The target is 2-oxo-4-hydroxy-4-carboxy-5-ureidoimidazoline decarboxylase from Lampyridae.

Target sequence: MDPVFMNIDEVNRLPSEQFIKIFGNIVEHYPAAAIGILKNRPFRDVGSISHAANNYLDSLNENEVIRILQQHPDLAGKLADLEKMSPESTYEQTSAGLLAITSDTKQKLSCMNEQYSVKFGFPYIICVREKNSPGEILDDIESRLKNGREDELSSALEEVKKICRLRILTLIKQ

Starting minibinder sequence: GPMIDYLEWRIAKLKKVIGGAQRAVDSYKAAGEPPEYVRLFEGYHEWLEEQLAKAQAHLARERQ

Co-folded model of the target and the binder:
């Protein structure tokens, strides 16, 4: 069963405490982003919320960005979460293609995740909802492993922005 | 069973989210941020602890 979606006027009227409960994990394990977004109410539309989130993330210095990335679950942890059985198993419906990946592919991804973490000092982050196959994930991490650290920091933050936007979209009536 | 597996997963996830909320409280206090924002994170952290306690109690009932 789908959750009740809010329209923009409902978001603008939320008590601050409820706003934080609803938006507190739009940046994984980093609820300070929700305060940064809360300050920009009233919003005109869902795009304004996403824009506020992007502006917040872009305002952070390098050390703050690294901290966000280090708090983020890696791909292996994210795939494990998607595989969990749930009485309200709505999470599994959004990533069915990725849930069917072979054990061999999971091991290869885990190995590359480890290589990535050793090289860059933060986990490999990718917005998986936009991927059609495990091969696209393998290609992405292989390509990004070739980046210099500064370029990869920027690429990882862009993936955080994509994930954040999608989470915001799941909360707002379109 | 499936419910026990789900509750164990949910408890693990809640503990990670609680860690994030605690870090936000600590960071905002250390930075001298306005008390109203610190209180929002404290309230969020407290609410998450309540959700964790409820999930733990539910798991205990399922194991009996």
């Amino acid at each position: 069963m789908d959750p009740v979606f809010m329209n923009i006027d409902e978001v603008n009227r939320l008590p601050s405490e409820q706003f934080i409960k609803i938006f507190g994990n739009i940046v994984e394990h980093y609820p300070a982003a929700a305060i940064g977004i809360l300050k920009n109410r009233p919003f005109r539309d869902v795009g304004s919320i996403s824009h506020a989130a992007n502006n917040y993330l872009d305002s952070l210095n390098e050390n703050e960005v690294i901290r966000i990335l280090q708090q983020h679950p890696d791909l292996a942890g994210k795939l494990a979460d998607l595989e969990k059985m749930s009485p309200e198993s709505t999470y599994e419906q959004t990533s069915a293609g990725l849930l069917a990946i072979t054990s061999d592919t999971k091991q290869k991804l885990s190995c590359m995740n480890e290589q990535y973490s050793v090289k860059f000092g933060f986990p490999y982050i990718i917005c998986v909802r936009e991927k059609n196959s495990p091969g696209e994930i393998l290609d992405d991490i292989e390509s990004r492993l070739k980046n210099g650290r500064e370029d990869e920091l920027s690429s990882a933050l862009e993936e955080v922005k994509k994930i954040c936007r999608l989470r915001i979209l799941t909360l707002i009536k379109q | 069973g499936p419910m026990i597996d789900y509750l164990e997963w949910r408890i693990a996830k809640l503990k990670k989210v609680i860690g994030g909320a605690q870090r936000a409280v600590d960071s905002y206090k250390a930075a001298g941020e306005p008390p109203e924002y610190v209180r929002l994170f404290e309230g969020y952290h407290e609410w998450l602890e309540e959700q964790l306690a409820k999930a733990q109690a539910h798991l205990a009932r399922e194991r009996q």

All structures and effects on binding described here come from computational prediction, and none from laboratory measurement.

## Round 1: Y6R/Y44H

Does Y6R/Y44H compromise predicted binding relative to the starting design?

Result: Yes, severely, and the binder can no longer be placed on the target with confidence. In the starting design, Tyr44 on the binder's second helix lies against target Ile20, Lys21, Gly24 and Pro31, while Tyr6 on its first helix has no steady partner. Losing the broad ring at 44 is the likelier cause, but the replacements are not separated here. The starting design remains the running best.

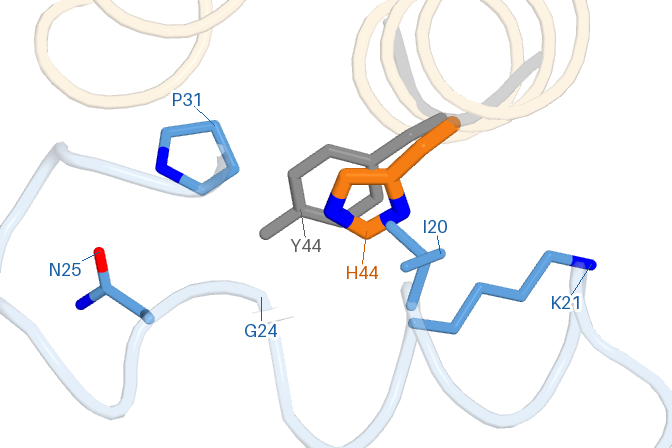
Y44H is laid onto the earlier pose, with the old side chain gray, the new one orange, and target Ile20, Lys21, Gly24, Asn25 and Pro31 blue. In every panel, a dashed line is a polar contact in that particular model; the description keeps to bonds found in a majority of the models.

## Round 2: K13N/G20H

What verdict describes the predicted binding consequence of K13N/G20H?

Result: Decline. It is a large one, leaving no reliable bound arrangement. Binder Lys13 forms salt bridges with target Glu28 and Asp81, which a neutral asparagine cannot do. Binder Gly20 just grazes target His29 and Pro31, where a histidine may not fit. Either replacement could be responsible, and neither is kept.

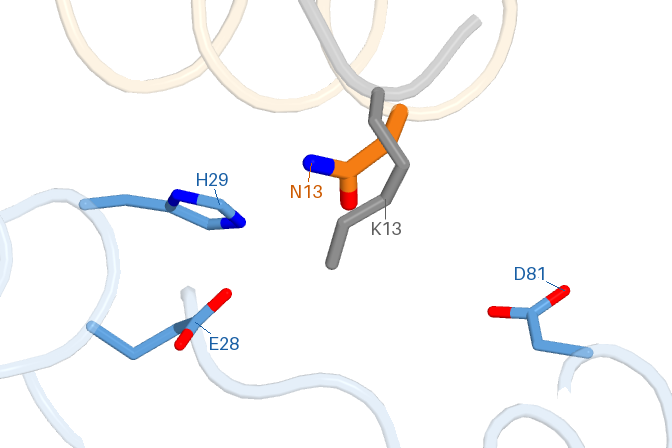
K13N is shown with target Glu28, His29 and Asp81.

## Round 3: Y44V

With Y44V, is modelled binding to the target tightened or loosened?

Result: Greatly loosened, by the look of it, and the binder finds no convincing position. This time the loss of binder Tyr44 is enough by itself. Valine is hydrophobic but short and branched, so it probably cannot cover the surface that the ring spans across target Ile20, Lys21, Gly24 and Pro31. The tyrosine stays.

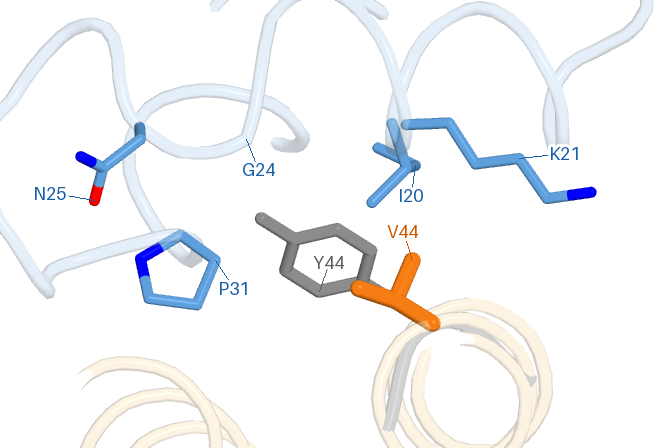
Y44V is overlaid on the earlier pose beside target Ile20, Lys21, Gly24 and Pro31.

## Round 4: G20W

Is G20W expected to compromise binding relative to the running best?

Result: Yes, badly, and no trustworthy complex emerges. With only a hydrogen for a side chain, binder Gly20 already brushes target His29 and Pro31. Tryptophan probably leaves the helix no room to approach, which would also fit the histidine in round 2. Glycine is retained.

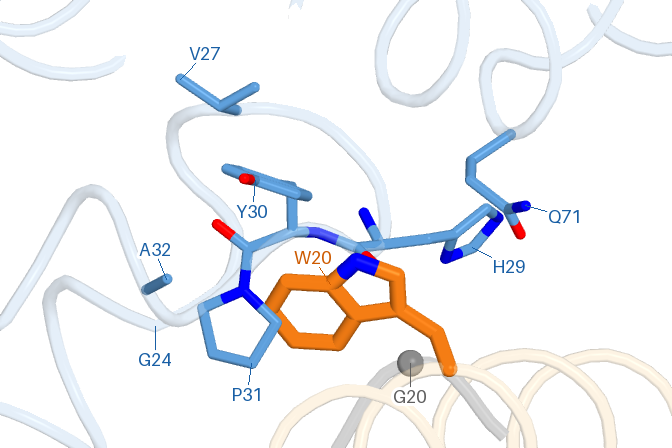
G20W is laid onto the earlier pose among target residues including His29, Tyr30 and Pro31.

## Round 5: D5G/S27D

What does D5G/S27D do to predicted binding?

Result: Improvement. Neither original binder residue has a steady partner, but the new Asp27 forms a salt bridge with target Arg67, and Gly5 lightly touches target Lys84. The added charge pair is the more obvious explanation, although no variant tests it alone. Both replacements enter the running best.

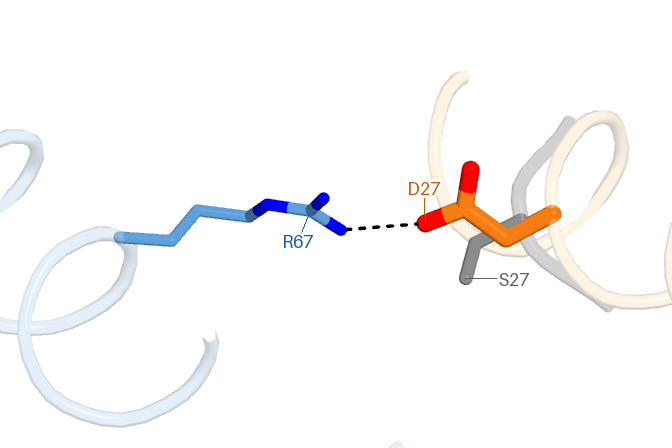
S27D is shown with target Arg67.

## Round 6: Y6F

Does Y6F tighten or loosen computed binding?

Result: It appears to loosen it. In the new running best, binder Tyr6 rests against target Met85 and Ser86, whereas Phe6 holds no lasting contact. The salt bridge from binder Lys13 to target Glu28 also goes, as does the contact of binder Val17 with target Asn25. The hydroxyl may help seat the first helix in this particular design, and Tyr6 stays.

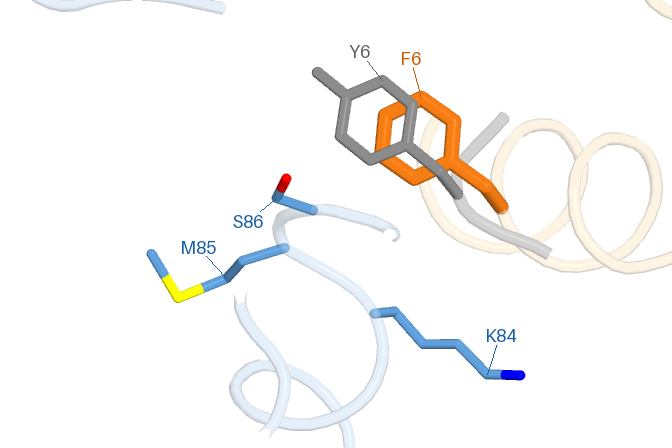
Y6F appears beside target Lys84, Met85 and Ser86.

## Round 7: L40Q

Does L40Q compromise predicted binding relative to the running best?

Result: Yes, heavily, and the binder's placement becomes uncertain. Binder Leu40 nestles among target Ser16, Glu17, Ile20 and Ile35. Glutamine is of similar size, but its amide is costly to bury without hydrogen-bond partners and probably suits the two isoleucines poorly. The replacement is dropped.

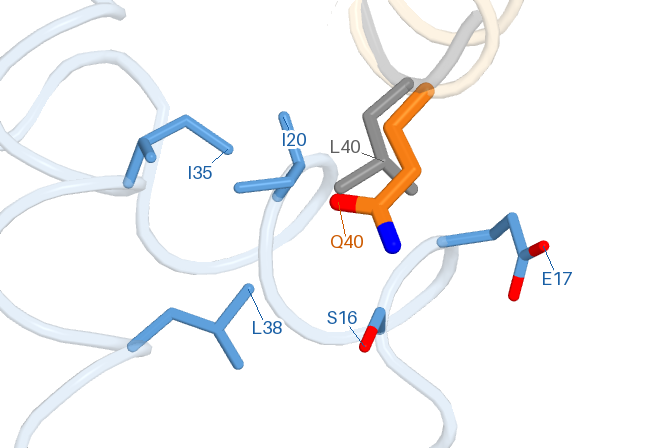
L40Q is overlaid on the earlier pose with target Ser16, Glu17, Ile20, Ile35 and Leu38.

## Round 8: K16T

Which verdict sums up the modelled effect of K16T on binding?

Result: Decline. The drop is large, even though binder Thr16 lies against target His29 just as Lys16 does. The losses appear elsewhere, between binder Val17 and target Asn25 and between binder Leu40 and target Ile35. A shorter, uncharged residue that is less suited to a helix may shift how the binder sits. Lys16 is kept.

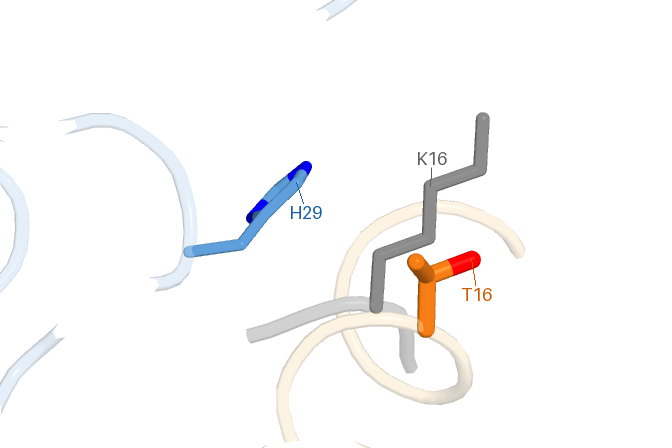
K16T is shown with target His29.

## Round 9: V17Q

With V17Q, is predicted binding tightened or loosened?

Result: Tightened, and by a wide margin. Binder Val17 touches target Asn25 and His29, while Gln17 keeps only Asn25. On the other helix, binder Phe41 gains contact with target Ile20. A polar side chain plausibly suits these polar neighbours better than valine does, though the contacts alone hardly explain so large a gain. V17Q is carried forward.

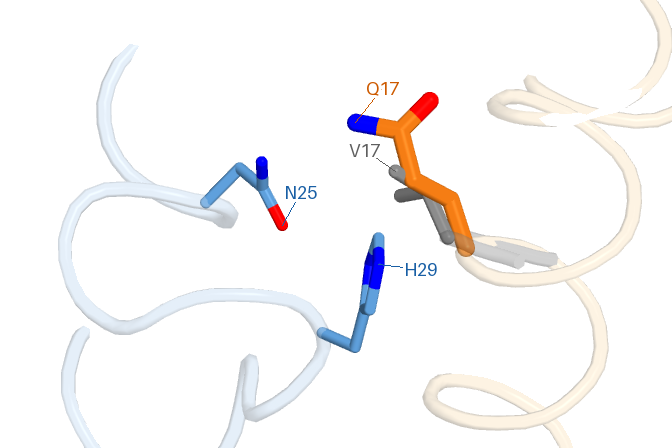
V17Q appears with target Asn25 and His29.

## Round 10: Y6F/Y28F

Is Y6F/Y28F predicted to compromise binding relative to the running best?

Result: No, it roughly matches it. Binder Phe28 keeps the contact that Tyr28 makes with target Ala32, while position 6 trades its contact with target Ser86 for a faint one with Lys84. Binder Leu40 exchanges target Ile35 for Ile20, which binder Phe41 lets go.

Y6F is unfavorable in round 6, so either its cost depends on the surrounding design or Y28F offsets it. The running best is unchanged.

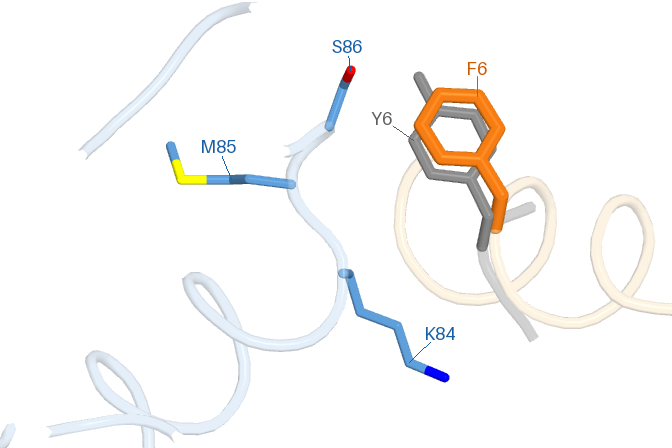
Y6F is shown near target Lys84, Met85 and Ser86.

## Round 11: Q17T

What is the expected binding consequence of Q17T?

Result: None. The two designs come out about level. Binder Gln17 leans on target Asn25, whereas Thr17 hydrogen-bonds with target His29, partly through backbone. Threonine resembles valine in shape yet performs like glutamine, which suggests that polarity matters more than length here. Gln17 stays in the running best.

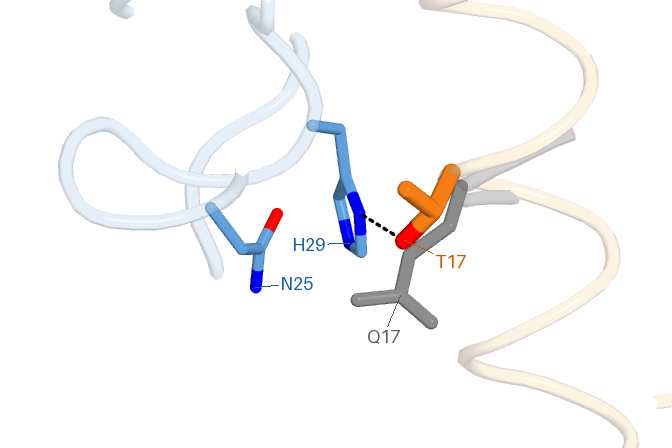
Q17T is drawn with target Asn25 and His29.

## Round 12: K16E/Y28R

With K16E/Y28R, does the modelled hold on the target tighten or loosen?

Result: It seems to loosen sharply. Binder Glu16 keeps the contact with target His29 and adds a hydrogen bond to it. Binder Arg28 only skims target Tyr30, Ala32 and Tyr56, where Tyr28 sits against Ala32. Binder Leu40 also loses target Ser16 and Glu17 and takes over Ile20 from binder Phe41. The charge reversal, the lost ring or both could be responsible, and neither replacement is kept.

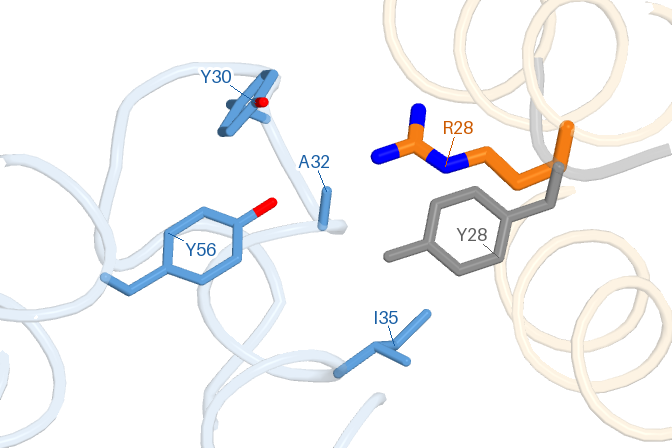
Y28R is shown among target Tyr30, Ala32, Ile35 and Tyr56.

## Round 13: W47N

Does W47N compromise computed binding relative to the running best?

Result: Yes, greatly. Binder Asn47 still meets target Lys21, as Trp47 does. Target Ile20 passes from binder Phe41 to binder Leu40, and binder Tyr44 gains a hydrogen bond to the backbone of target Gly24. These changes do not readily explain the decline, but a broad indole may cover the lysine's hydrocarbon stem far better than a small amide can. Trp47 remains.

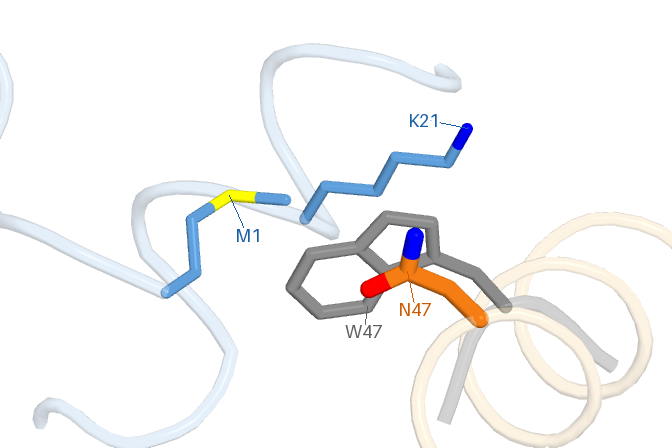
W47N appears beside target Met1 and Lys21.

## Round 14: F41Y

What verdict captures the predicted effect of F41Y on binding?

Result: Decline. It is steep for the addition of a single hydroxyl. Binder Phe41 fits against target Ile20, Pro31, Ala32 and Ile35, and Tyr41 keeps all but Ile20. This nonpolar patch probably has trouble accommodating the hydroxyl's polarity or extra length. The replacement is set aside.

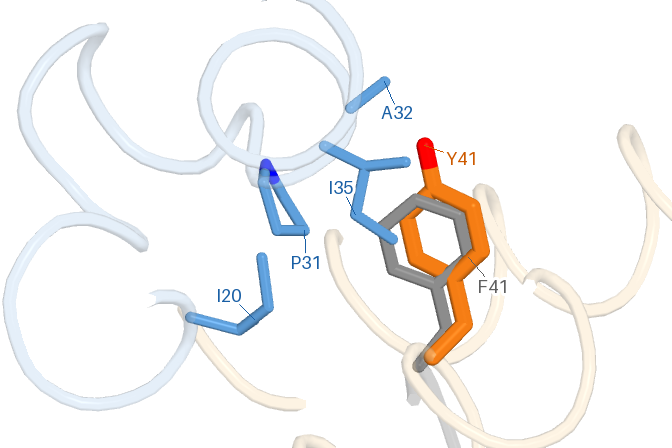
F41Y is shown with target Ile20, Pro31, Ala32 and Ile35.

## Round 15: L40G

Is binding expected to be tightened or loosened by L40G?

Result: Much loosened, by all appearances, with no dependable bound position. Glycine removes the side chain through which binder Leu40 reaches target Ser16, Glu17 and Ile35, and it can also destabilize a helix. Together with L40Q, this suggests that the site needs both bulk and nonpolar character. Leu40 is retained.

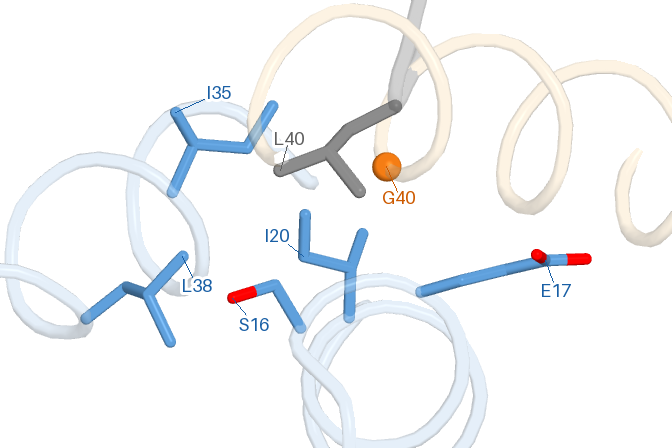
L40G is drawn with target Ser16, Glu17, Ile20, Ile35 and Leu38.

## Round 16: R23W/Y37E

Does R23W/Y37E compromise modelled binding relative to the running best?

Result: Yes, it does. Binder Trp23 keeps the contact with target Arg67 while removing the like charge that Arg23 puts beside it. Binder Tyr37 lies along target Ile35 and Lys39, and Glu37 still touches the isoleucine while forming a salt bridge with the lysine. Both changes look attractive, so the contacts leave the outcome unexplained. Losing the ring at 37 may matter, but it is not tested alone. The pair is discarded.

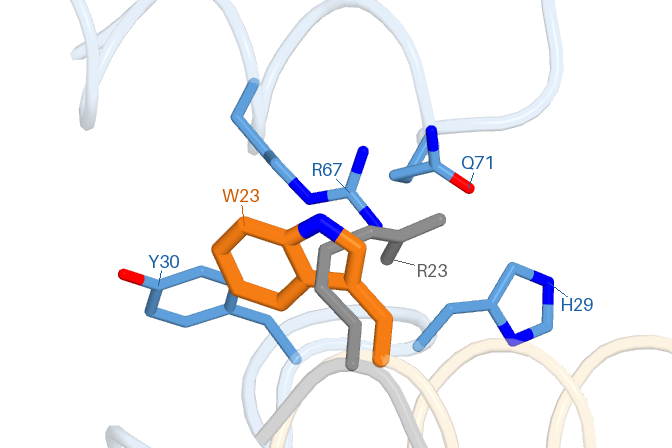
R23W appears with target His29, Tyr30, Arg67 and Gln71.

## Round 17: F41L

What is the predicted binding consequence of F41L?

Result: Improvement. Binder Leu41 keeps the contacts of Phe41 with target Ile20, Pro31 and Ile35 and gives up Ala32, while binder Tyr28 now also reaches target Ile35. A smaller side chain that is still nonpolar may let its neighbours settle more closely, consistent with the decline for the larger, more polar tyrosine. F41L joins the running best.

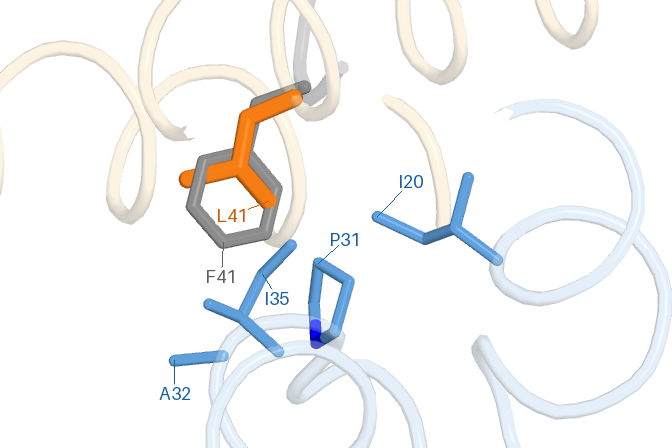
F41L is shown with target Ile20, Pro31, Ala32 and Ile35.

## The final design and what the target wants

The best design overall carries D5G/V17Q/S27D/F41L. It has a confidently modelled interface and is predicted to bind far better than the starting design.

Final sequence: GPMIGYLEWRIAKLKKQIGGAQRAVDDYKAAGEPPEYVRLLEGYHEWLEEQLAKAQAHLARERQ

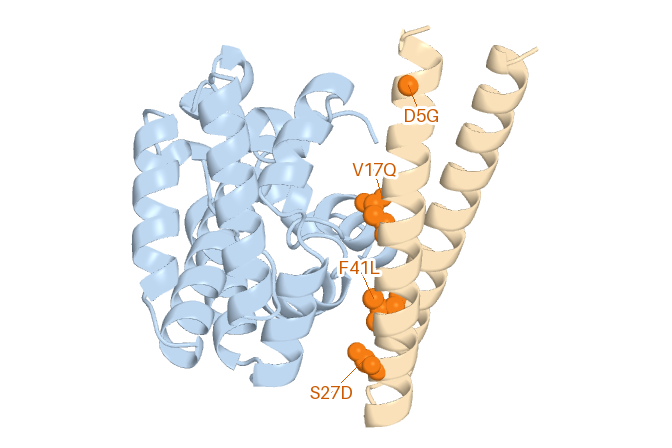
The whole final complex has the target in pale blue and the binder in pale orange, with side chains that differ from the start as orange spheres.

The predictions favor a binder whose second helix covers the nonpolar patch around target Ile20, Pro31 and Ile35. Among the residues tried, that means leucine at binder positions 40 and 41, with the broad rings of Tyr44 and Trp47 extending the cover over target Lys21. Binder Tyr28 and Tyr37 border this patch, though neither is varied alone.

On the first helix, they favor glycine at 20, lysine at 16, and a polar residue such as glutamine or threonine at 17, facing target Asn25 and His29. Aspartate at 27 opposite target Arg67 looks useful, with the caveat that it arrives together with Gly5. In the final model, binder Trp9 hydrogen-bonds to target Asp81 and binder Arg23 to target Gln71, but their individual contributions are untested.

The predictions disfavor bulk at binder position 20, added polarity at 40 or 41, and the smaller side chains tried at 16, 40, 44 and 47. They also argue against accepting a replacement merely because it adds a hydrogen bond or salt bridge, since several variants gain one and still fare worse.